The target is an HPt (histidine phosphotransfer) domain-containing protein from Desulfobacter, possibly represented here by a single domain. Its site combines a leucine-rich helical surface with two adjoining loops.

Target sequence: MNFRNIESFLSIDTDEAEKLGRLLAGILTSDLEKIRRGIRENDPESIRFVAHSIKGASGNLGFESLSQLAAVMETRTRAGRLDGLEDLLLEMQHLLEKLEESLSGK

Starting antibody Fv: VH: QVQLVQSGAEVKKPGSSVKVSCKASGYSFTFAELSWVRQAPGQGLEWMGRIIQLIDSTNYAQKFQGRVTITADKSTSTAYMELSSLRSEDTAVYYCARKSSEPKLGDFLQYWGQGTTVTVSS VL: QSVLTQPPSASGTPGQRVTISCSGSSSIIKSNDMNWYQQLPGTAPKLLIYDKKPDVRGVPDRFSGSKSGTSASLAISGLQSEDEADYYCAARDDNKSARVFGGGIKLTVL

Predicted complex (target, then binder):
């Protein structure tokens, strides 16, 4: 995930794309912790709610991989399933780290 | 289910302003791209402008530059379009419409409000 | 002045295949997802097709889109009376932040 991909997806300038990227990074930092807590507390409904939000926000910025991971998590938790959610969370965390790297100029 | 519900019909005099609202439900409002499109009686669709919500990034069609203002209120999930210095040719149905949240489906206006009729007459 | 040009009307009979056209610059037609909207009388426009033939919910397989050079087309096979509507092509324009619509075409089913 690179914040510069937002420029072409929404047809906006680099400063606006960076602002959106920073907002997404902040939202993901909070939301991934909520998912981790939901797994710990065996609460699929709280995870589903957060996954639904990530799916929409990431989709609106054109981040297909993140949106798809969130969609899978939403579907599984809607069925009451908690298996495999840790793997999805780790992949989402990796994408957040890539976004953060792009925002730091690395 | 995604819904866009617009404010009711307006009758306005030339030279005045109109402000149409568009309330969204059933989707993430965060970072959503929302457009305003109008249609004069018996005429085609005309794109007026868009907003990317949360950062209030706007772009307007050249024809409306200086007369249109598009805003959004995240707390109420509501967008607004204000058109000033109204003329009789501004009589139209005004639609809000939203870009798809699914990146792989392409770049299109997936969800439309029901439309708001604005009539400008003396 | 529309950047996308459509003929004002078309007609066909039930069961026929009809093709609705849309013309524009090569930069707009080649570089953008072309999308098509159907508008029934008294209703808001409805997304019908984008030029990648997609799984758009509620759209019958008899609708298909294509593009070549400076032209985009919407094909309707097995024409039905409920297909009588206005049809608009649309895309982002050259600056990409704006959208443009064709002038629309009124399809009459005889």
């Amino acid at each position: 995930m690179n914040f510069r991909n937002i420029e072409s997806f929404l047809s906006i300038d680099t400063d606006e794309a960076e602002k959106l990227g920073r907002l997404l990074a902040g939202i993901l930092t909070s939301d991934l912790e909520k998912i981790r807590r939901g797994i710990r507390e065996n609460d699929p409904e709280s995870i589903r709610f957060v996954a639904h939000s990530i799916k929409g926000a990431s989709g609106n910025l054109g981040f297909e991989s993140l949106s798809q991971l969130a969609a899978v998590m939403e579907t599984r938790t809607r069925a009451g399933r908690l298996d495999g959610l840790e793997d999805l969370l780790l992949e989402m965390q990796h994408l957040l780290e890539k976004l953060e790297e792009s925002l730091s100029g690395k | 289910q995604v819904q866009l519900v617009q404010s009711g019909a307006e009758v306005k005099k030339p030279g005045s302003s109109v402000k149409v609202s568009c309330k969204a439900s059933g989707y993430s409002f965060t970072f959503a791209e929302l457009s305003w499109v109008r249609q004069a009686p018996g005429q085609g669709l005309e794109w007026m402008g868009r907003i990317i919500q949360l950062i209030d990034s706007t772009n307007y069609a050249q024809k409306f530059q200086g007369r249109v203002t598009i805003t959004a209120d995240k707390s109420t999930s509501t967008a607004y379009m204000e058109l000033s210095s109204l003329r009789s040719e501004d009589t139209a149905v005004y639609y809000c419409a939203r870009k798809s949240s699914e990146p792989k489906l392409g770049d299109f206006l997936q969800y439309w409000g029901q439309g708001t009729t604005v009539t400008v007459s003396s | 002045q529309s950047v996308l040009t459509q003929p004002p009307s078309a007609s066909g009979t039930p069961g026929q295949r009809v093709t609705i056209s849309c013309s524009g610059s090569s930069s707009i037609i080649k570089s953008n997802d072309m999308n098509w909207y159907q508008q029934l009388p008294g209703t808001a426009p409805k997304l019908l097709i984008y030029d990648k033939k997609p799984d758009v919910r509620g759209v019958p397989d008899r609708f298909s889109g294509s593009k070549s050079g400076t032209s985009a087309s919407l094909a309707i096979s097995g024409l039905q009376s409920e297909d009588e509507a206005d049809y608009y092509c649309a895309a982002r324009d050259d600056n990409k932040s704006a959208r443009v619509f064709g002038g629309g075409i009124k399809l009459t089913v005889l």

Numbering is sequential along each chain. Binder residues are labelled heavy or light, and unlabelled residues belong to the target. All structures and binding outcomes here are computed, not measured.

## Step 1: heavy 57 and 99

The starting design is the first template. Heavy S57->Y/K99->Q replaces a serine hydrogen-bonded to E16 and a lysine lying against F9. Predicted affinity drops sharply. No reliable pose emerges, so the loss of either contact is only a possible cause.

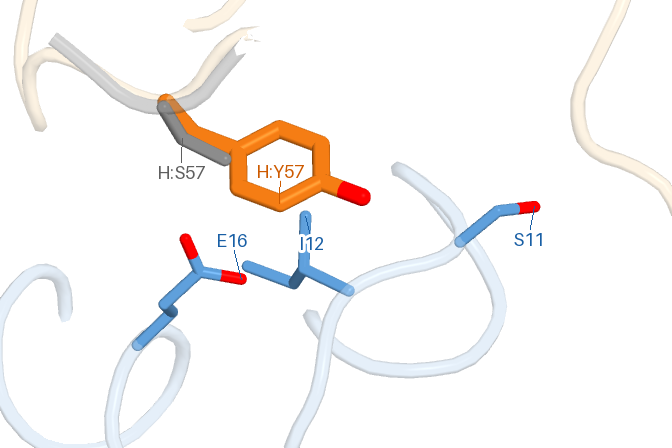
Heavy S57->Y overlaid on the template pose, with the old side chain gray, the new one orange, and target S11, I12 and E16 blue. Dashes in these pictures mark polar contacts in a single prediction; some don't hold up in repeat predictions, and the text doesn't count them.

## Step 2: heavy 50 and 99

Heavy R50->K/K99->V changes the arginine that hydrogen-bonds to the L10 and S11 backbone, and the lysine on F9. Calculations indicate that the pair strongly disfavors complex formation. The pose is uncertain, but the shorter side chains may not reach those partners.

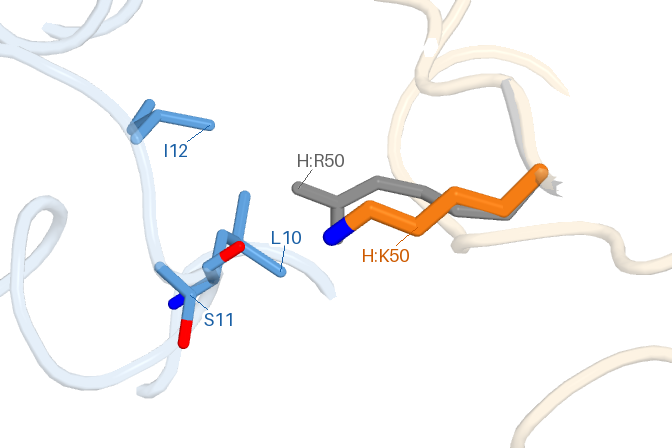
Heavy R50->K overlaid on the template pose near L10, S11 and I12.

## Step 3: heavy 31 and 55

Heavy F31->L/I55->L alters a phenylalanine nestled among L20, L23, L24, I27, A57 and L61, and an isoleucine against E16, K19 and L20. The model expects binding to fall steeply and gives no dependable pose. Both substitutions preserve hydrophobicity, suggesting that shape matters at one or both positions.

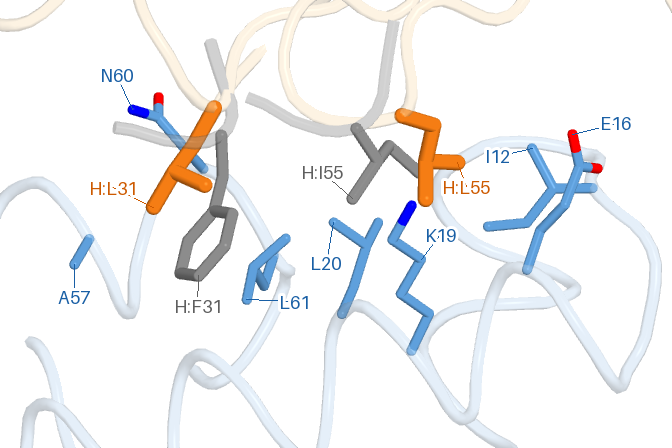
Heavy F31->L/I55->L with E16, K19, L20, A57 and L61.

## Step 4: heavy 103 and light 92

Heavy P103->E/light R92->L replaces a proline resting on F9, G59, G62 and E64, and an arginine grazing F9 and S11. The predicted verdict is a severely impaired binder. Its placement is unresolved, although glutamate near E64 could cause repulsion.

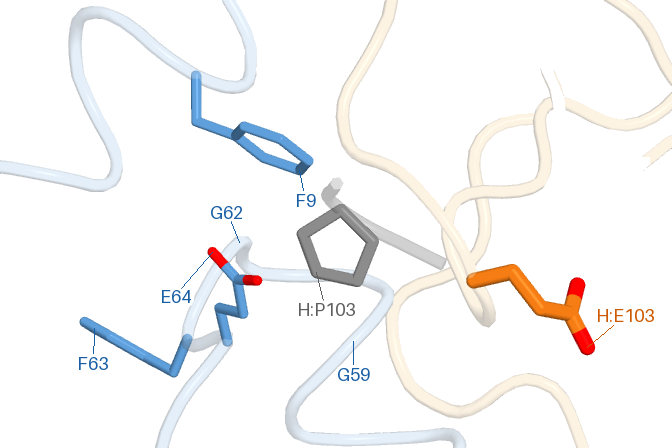
Heavy P103->E overlaid on the template pose near F9, G59, G62 and E64.

## Step 5: heavy 32 and 101

Heavy A32->L/S101->A changes two residues that brush N60, the serine also skimming G56 and G59. Computed affinity is greatly diminished, with no trustworthy pose. Leucine may crowd N60, or the serine hydroxyl may be missed.

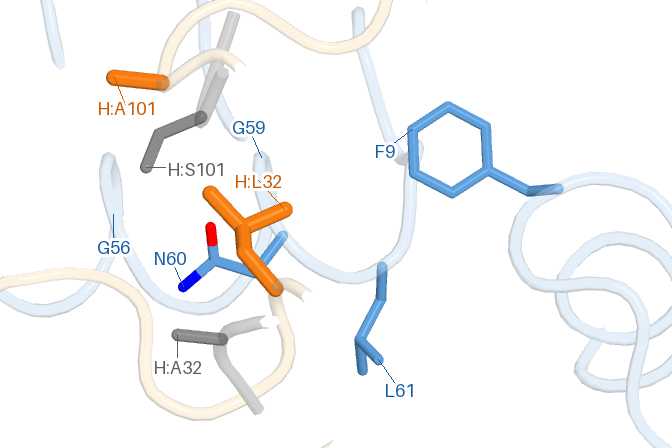
Heavy A32->L/S101->A overlaid on the template pose near G56, G59 and N60.

## Step 6: heavy 31 and light 92

Heavy F31->T/light R92->D exchanges the ring in the leucine-rich patch and the arginine bordering F9 and S11. In the calculations, association is heavily disfavored. The new contacts are uncertain, but threonine probably underfills the patch, and the charge reversal may add a cost.

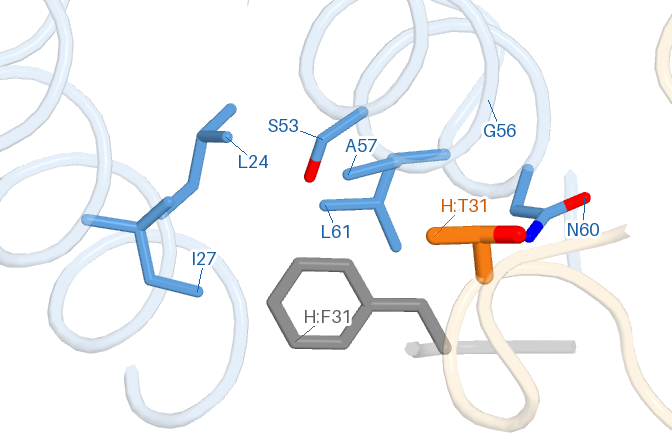
Heavy F31->T overlaid on the template pose near L24, I27, A57 and L61.

## Step 7: heavy 57 and 101

Heavy S57->D/S101->G removes the hydroxyl bonded to E16 and the serine beside G56, G59 and N60. Binding is expected to fall markedly, and no pose is convincing. Aspartate could repel E16, while glycine could loosen CDR-H3.

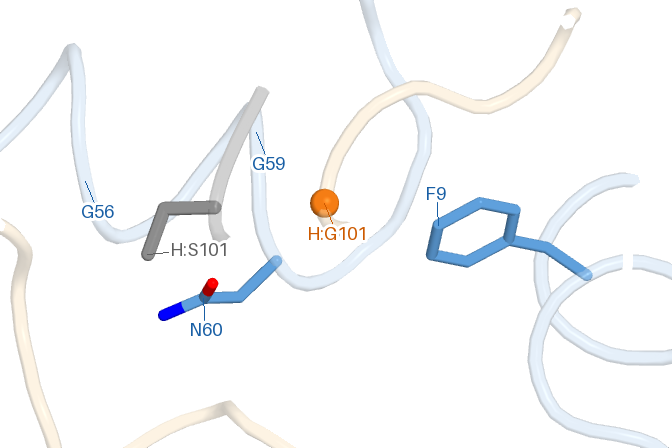
Heavy S101->G with F9, G56, G59 and N60.

## Step 8: heavy 98 and 99

Heavy R98->N/K99->W replaces an arginine in marginal contact with N60 and the lysine on F9. The variant is modelled as a far poorer binder, without a settled pose. Tryptophan's bulk or the loss of both positive charges may be responsible.

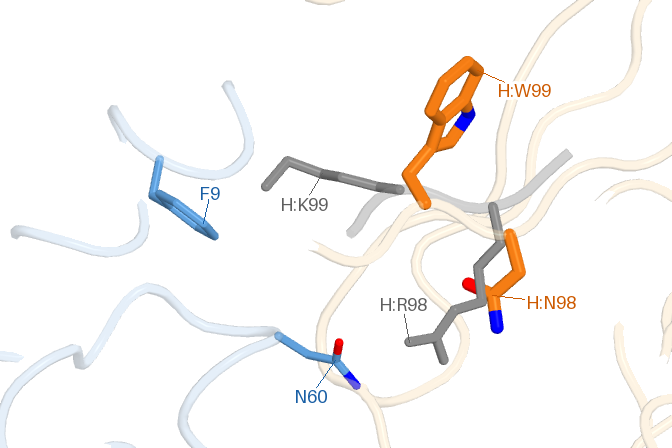
Heavy R98->N/K99->W overlaid on the template pose near F9 and N60.

## Step 9: heavy 31 and 32

Heavy F31->I/A32->T puts branched side chains in place of the ring in the hydrophobic patch and the alanine beside N60. Predicted affinity is much reduced, and the geometry is unreliable. Together with steps 3 and 6, this suggests that the patch prefers a large aromatic ring, although heavy F31 is never changed alone.

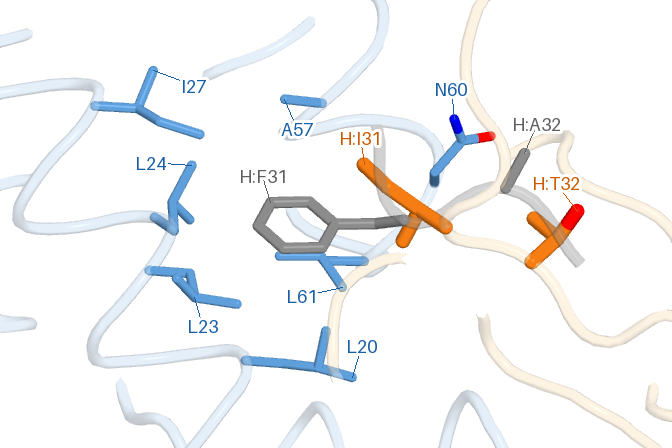
Heavy F31->I/A32->T with L20, L23, L24, I27 and N60.

## Step 10: heavy 30 and light 97

Heavy T30->S/light S97->Y changes a threonine that contacts A57 and bonds to N60 through its backbone, and a serine grazing S11. Calculations indicate that this disfavors complex formation.

Light Y97 lies against S11 and I12, but heavy S30 keeps no steady contact. Heavy S28 releases G56 and N60, and heavy P103 leaves F9, while heavy F29 reaches G56 and heavy L54 reaches L20. The threonine methyl may help seat CDR-H1.

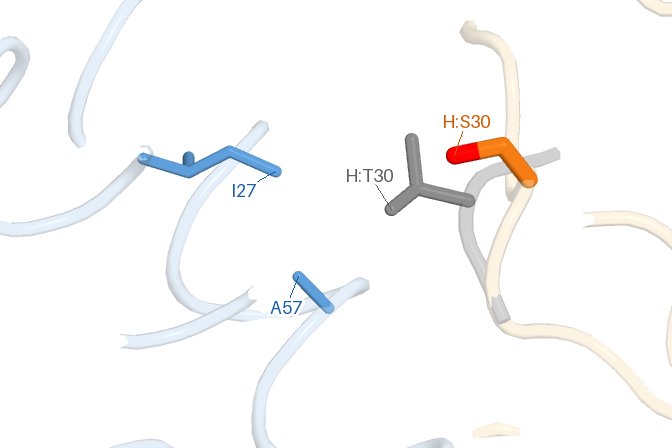
Heavy T30->S with I27 and A57.

## Step 11: heavy 102 and light 97

Heavy E102->D/light S97->Y shortens a glutamate with no persistent target contact and enlarges the serine near S11. The model expects binding to rise, and this variant becomes the template.

Heavy D102 stays clear of the target and light Y97 only brushes S11, so the contacts do not explain the gain. Since step 10 shares the tyrosine, heavy T30->S looks the likelier liability there.

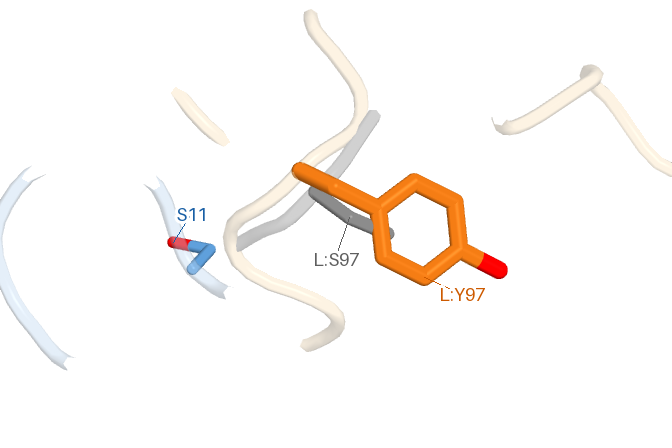
Light S97->Y with S11.

## Step 12: heavy 33 and 107

Heavy E33->K/D107->P replaces a glutamate skimming L10 and an aspartate with no stable target partner. The computed verdict is an impaired binder, so the template stands.

Heavy K33 hydrogen-bonds to the L10 backbone, and heavy P107 grazes F9. Heavy I55 gains packing against E16, and heavy K99 reaches L10 and bonds to the N60 backbone. However, heavy R50 loses its bonds to L10 and S11, and heavy I52 leaves L10. A new positive charge near heavy R50 and heavy K99 may be unfavorable.

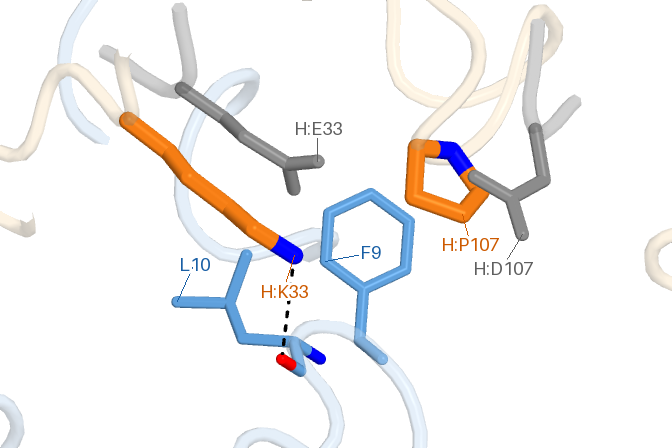
Heavy E33->K/D107->P with F9 and L10.

## Step 13: heavy 50 and 103

Heavy R50->Y/P103->I changes the arginine bonded to the L10 and S11 backbone, and the proline against F9, G59, G62 and E64. Predicted affinity falls far below the template's, with no credible pose. Tyrosine probably cannot reproduce arginine's bonds, and isoleucine lacks proline's backbone restraint.

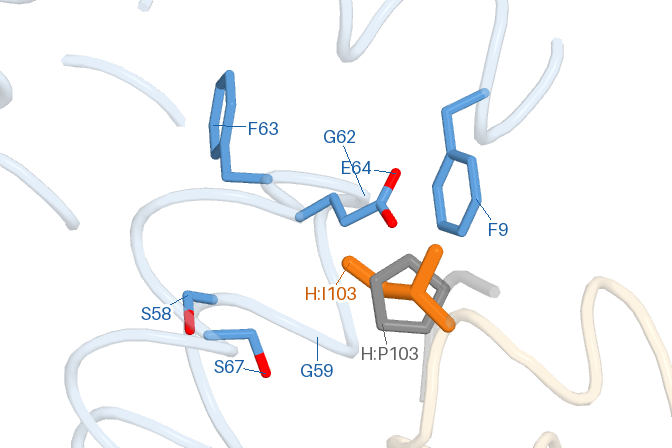
Heavy P103->I with F9, G59, G62, E64 and S67.

## Step 14: heavy 54 and 107

Heavy L54->I/D107->P alters two residues without lasting target contacts. Calculations indicate that the pair favors complex formation, and both substitutions enter the template.

Heavy I54 now meets L23 and heavy P107 rests on F9, plausibly burying more hydrophobic surface. Heavy R50, I52, I55 and K99 gain and lose the same contacts as in step 12. That rearrangement therefore probably follows the shared proline, and the opposite outcomes point to the substitutions at heavy 33 or 54.

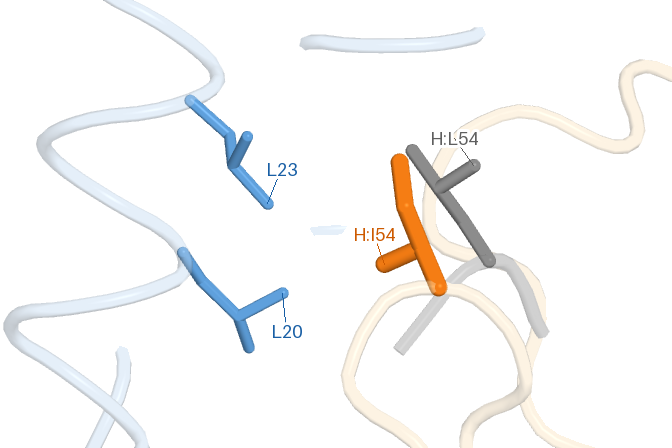
Heavy L54->I with L20 and L23.

## Step 15: heavy 30 and light 97

Heavy T30->D/light Y97->G replaces the threonine on A57 and N60, and a tyrosine that in this template covers S11, I12 and D13. The model expects binding to fall, and neither substitution is kept.

Heavy D30 retains the backbone bond to N60 but leaves A57. Light G97 makes backbone hydrogen bonds to S11, while light D94 loses its bond to that residue. The new bonds apparently do not repay the lost packing.

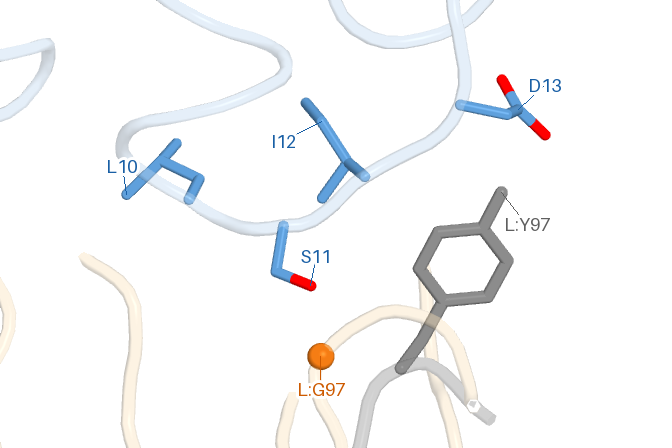
Light Y97->G with L10, S11, I12 and D13.

## Step 16: heavy 98 and 100

Heavy R98->T/S100->N changes two residues that just reach N60. The predicted verdict is a roughly equivalent binder, and the template is unchanged.

Neither new residue holds a target contact, and heavy K99 loses its packing against L10. These flanking positions seem tolerant, which makes heavy K99->W the stronger suspect in step 8.

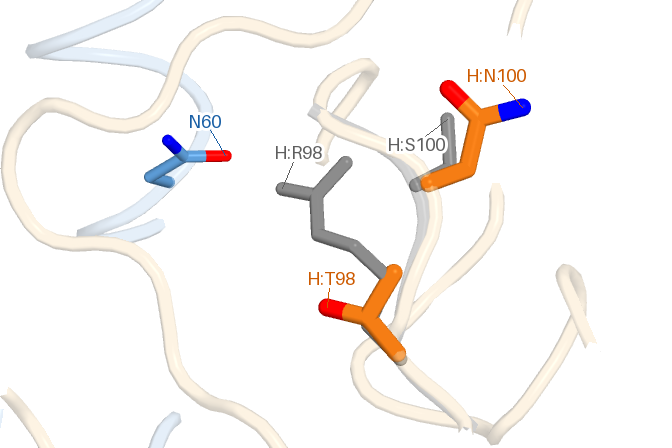
Heavy R98->T/S100->N with N60.

## Final design and target preferences

The best design comes from step 14 and carries heavy L54->I/E102->D/D107->P and light S97->Y. It is predicted to bind far better than the start, with a confidently modelled interface.

Final sequence: VH: QVQLVQSGAEVKKPGSSVKVSCKASGYSFTFAELSWVRQAPGQGLEWMGRIIQIIDSTNYAQKFQGRVTITADKSTSTAYMELSSLRSEDTAVYYCARKSSDPKLGPFLQYWGQGTTVTVSS VL: QSVLTQPPSASGTPGQRVTISCSGSSSIIKSNDMNWYQQLPGTAPKLLIYDKKPDVRGVPDRFSGSKSGTSASLAISGLQSEDEADYYCAARDDNKYARVFGGGIKLTVL

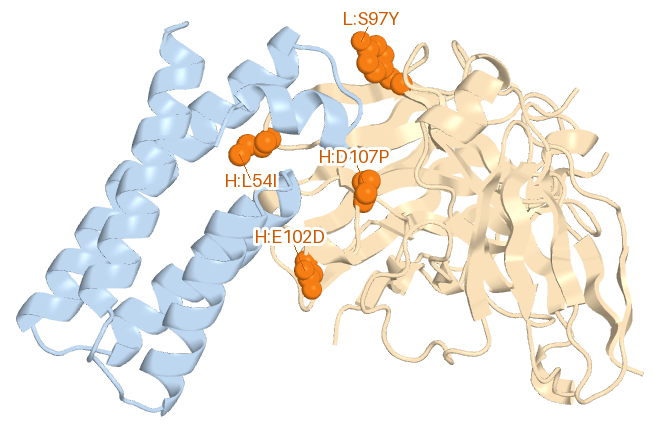
The final complex, with the target pale blue, the binder pale orange and the side chains that differ from the start as orange spheres.

The predictions favor hydrophobic coverage of the helical face, with an aromatic ring at heavy 31 among the leucines, isoleucines at heavy 54 and 55 against L23 and L20, and threonine at heavy 30 against A57. In CDR-H3 they favor lysine at heavy 99 across F9, L10 and N60, proline at heavy 103 against G59, G62, E64 and S67, and proline at heavy 107 on F9.

Polar contacts surround this core. Heavy S57 hydrogen-bonds to E16, while heavy S101 and the backbones of heavy S28 and heavy T30 engage N60. Light R92 bonds to the S8 and F9 backbone, light D94 bonds to S11, and light Y97 covers the loop from S11 to D13.

The predictions argue against smaller side chains at heavy 31, added bulk at heavy 32, lysine at heavy 33, acidic residues facing E16 or E64, and replacement of heavy T30, R50, K99 or P103. Because every step pairs two substitutions, these single-position preferences remain inferences.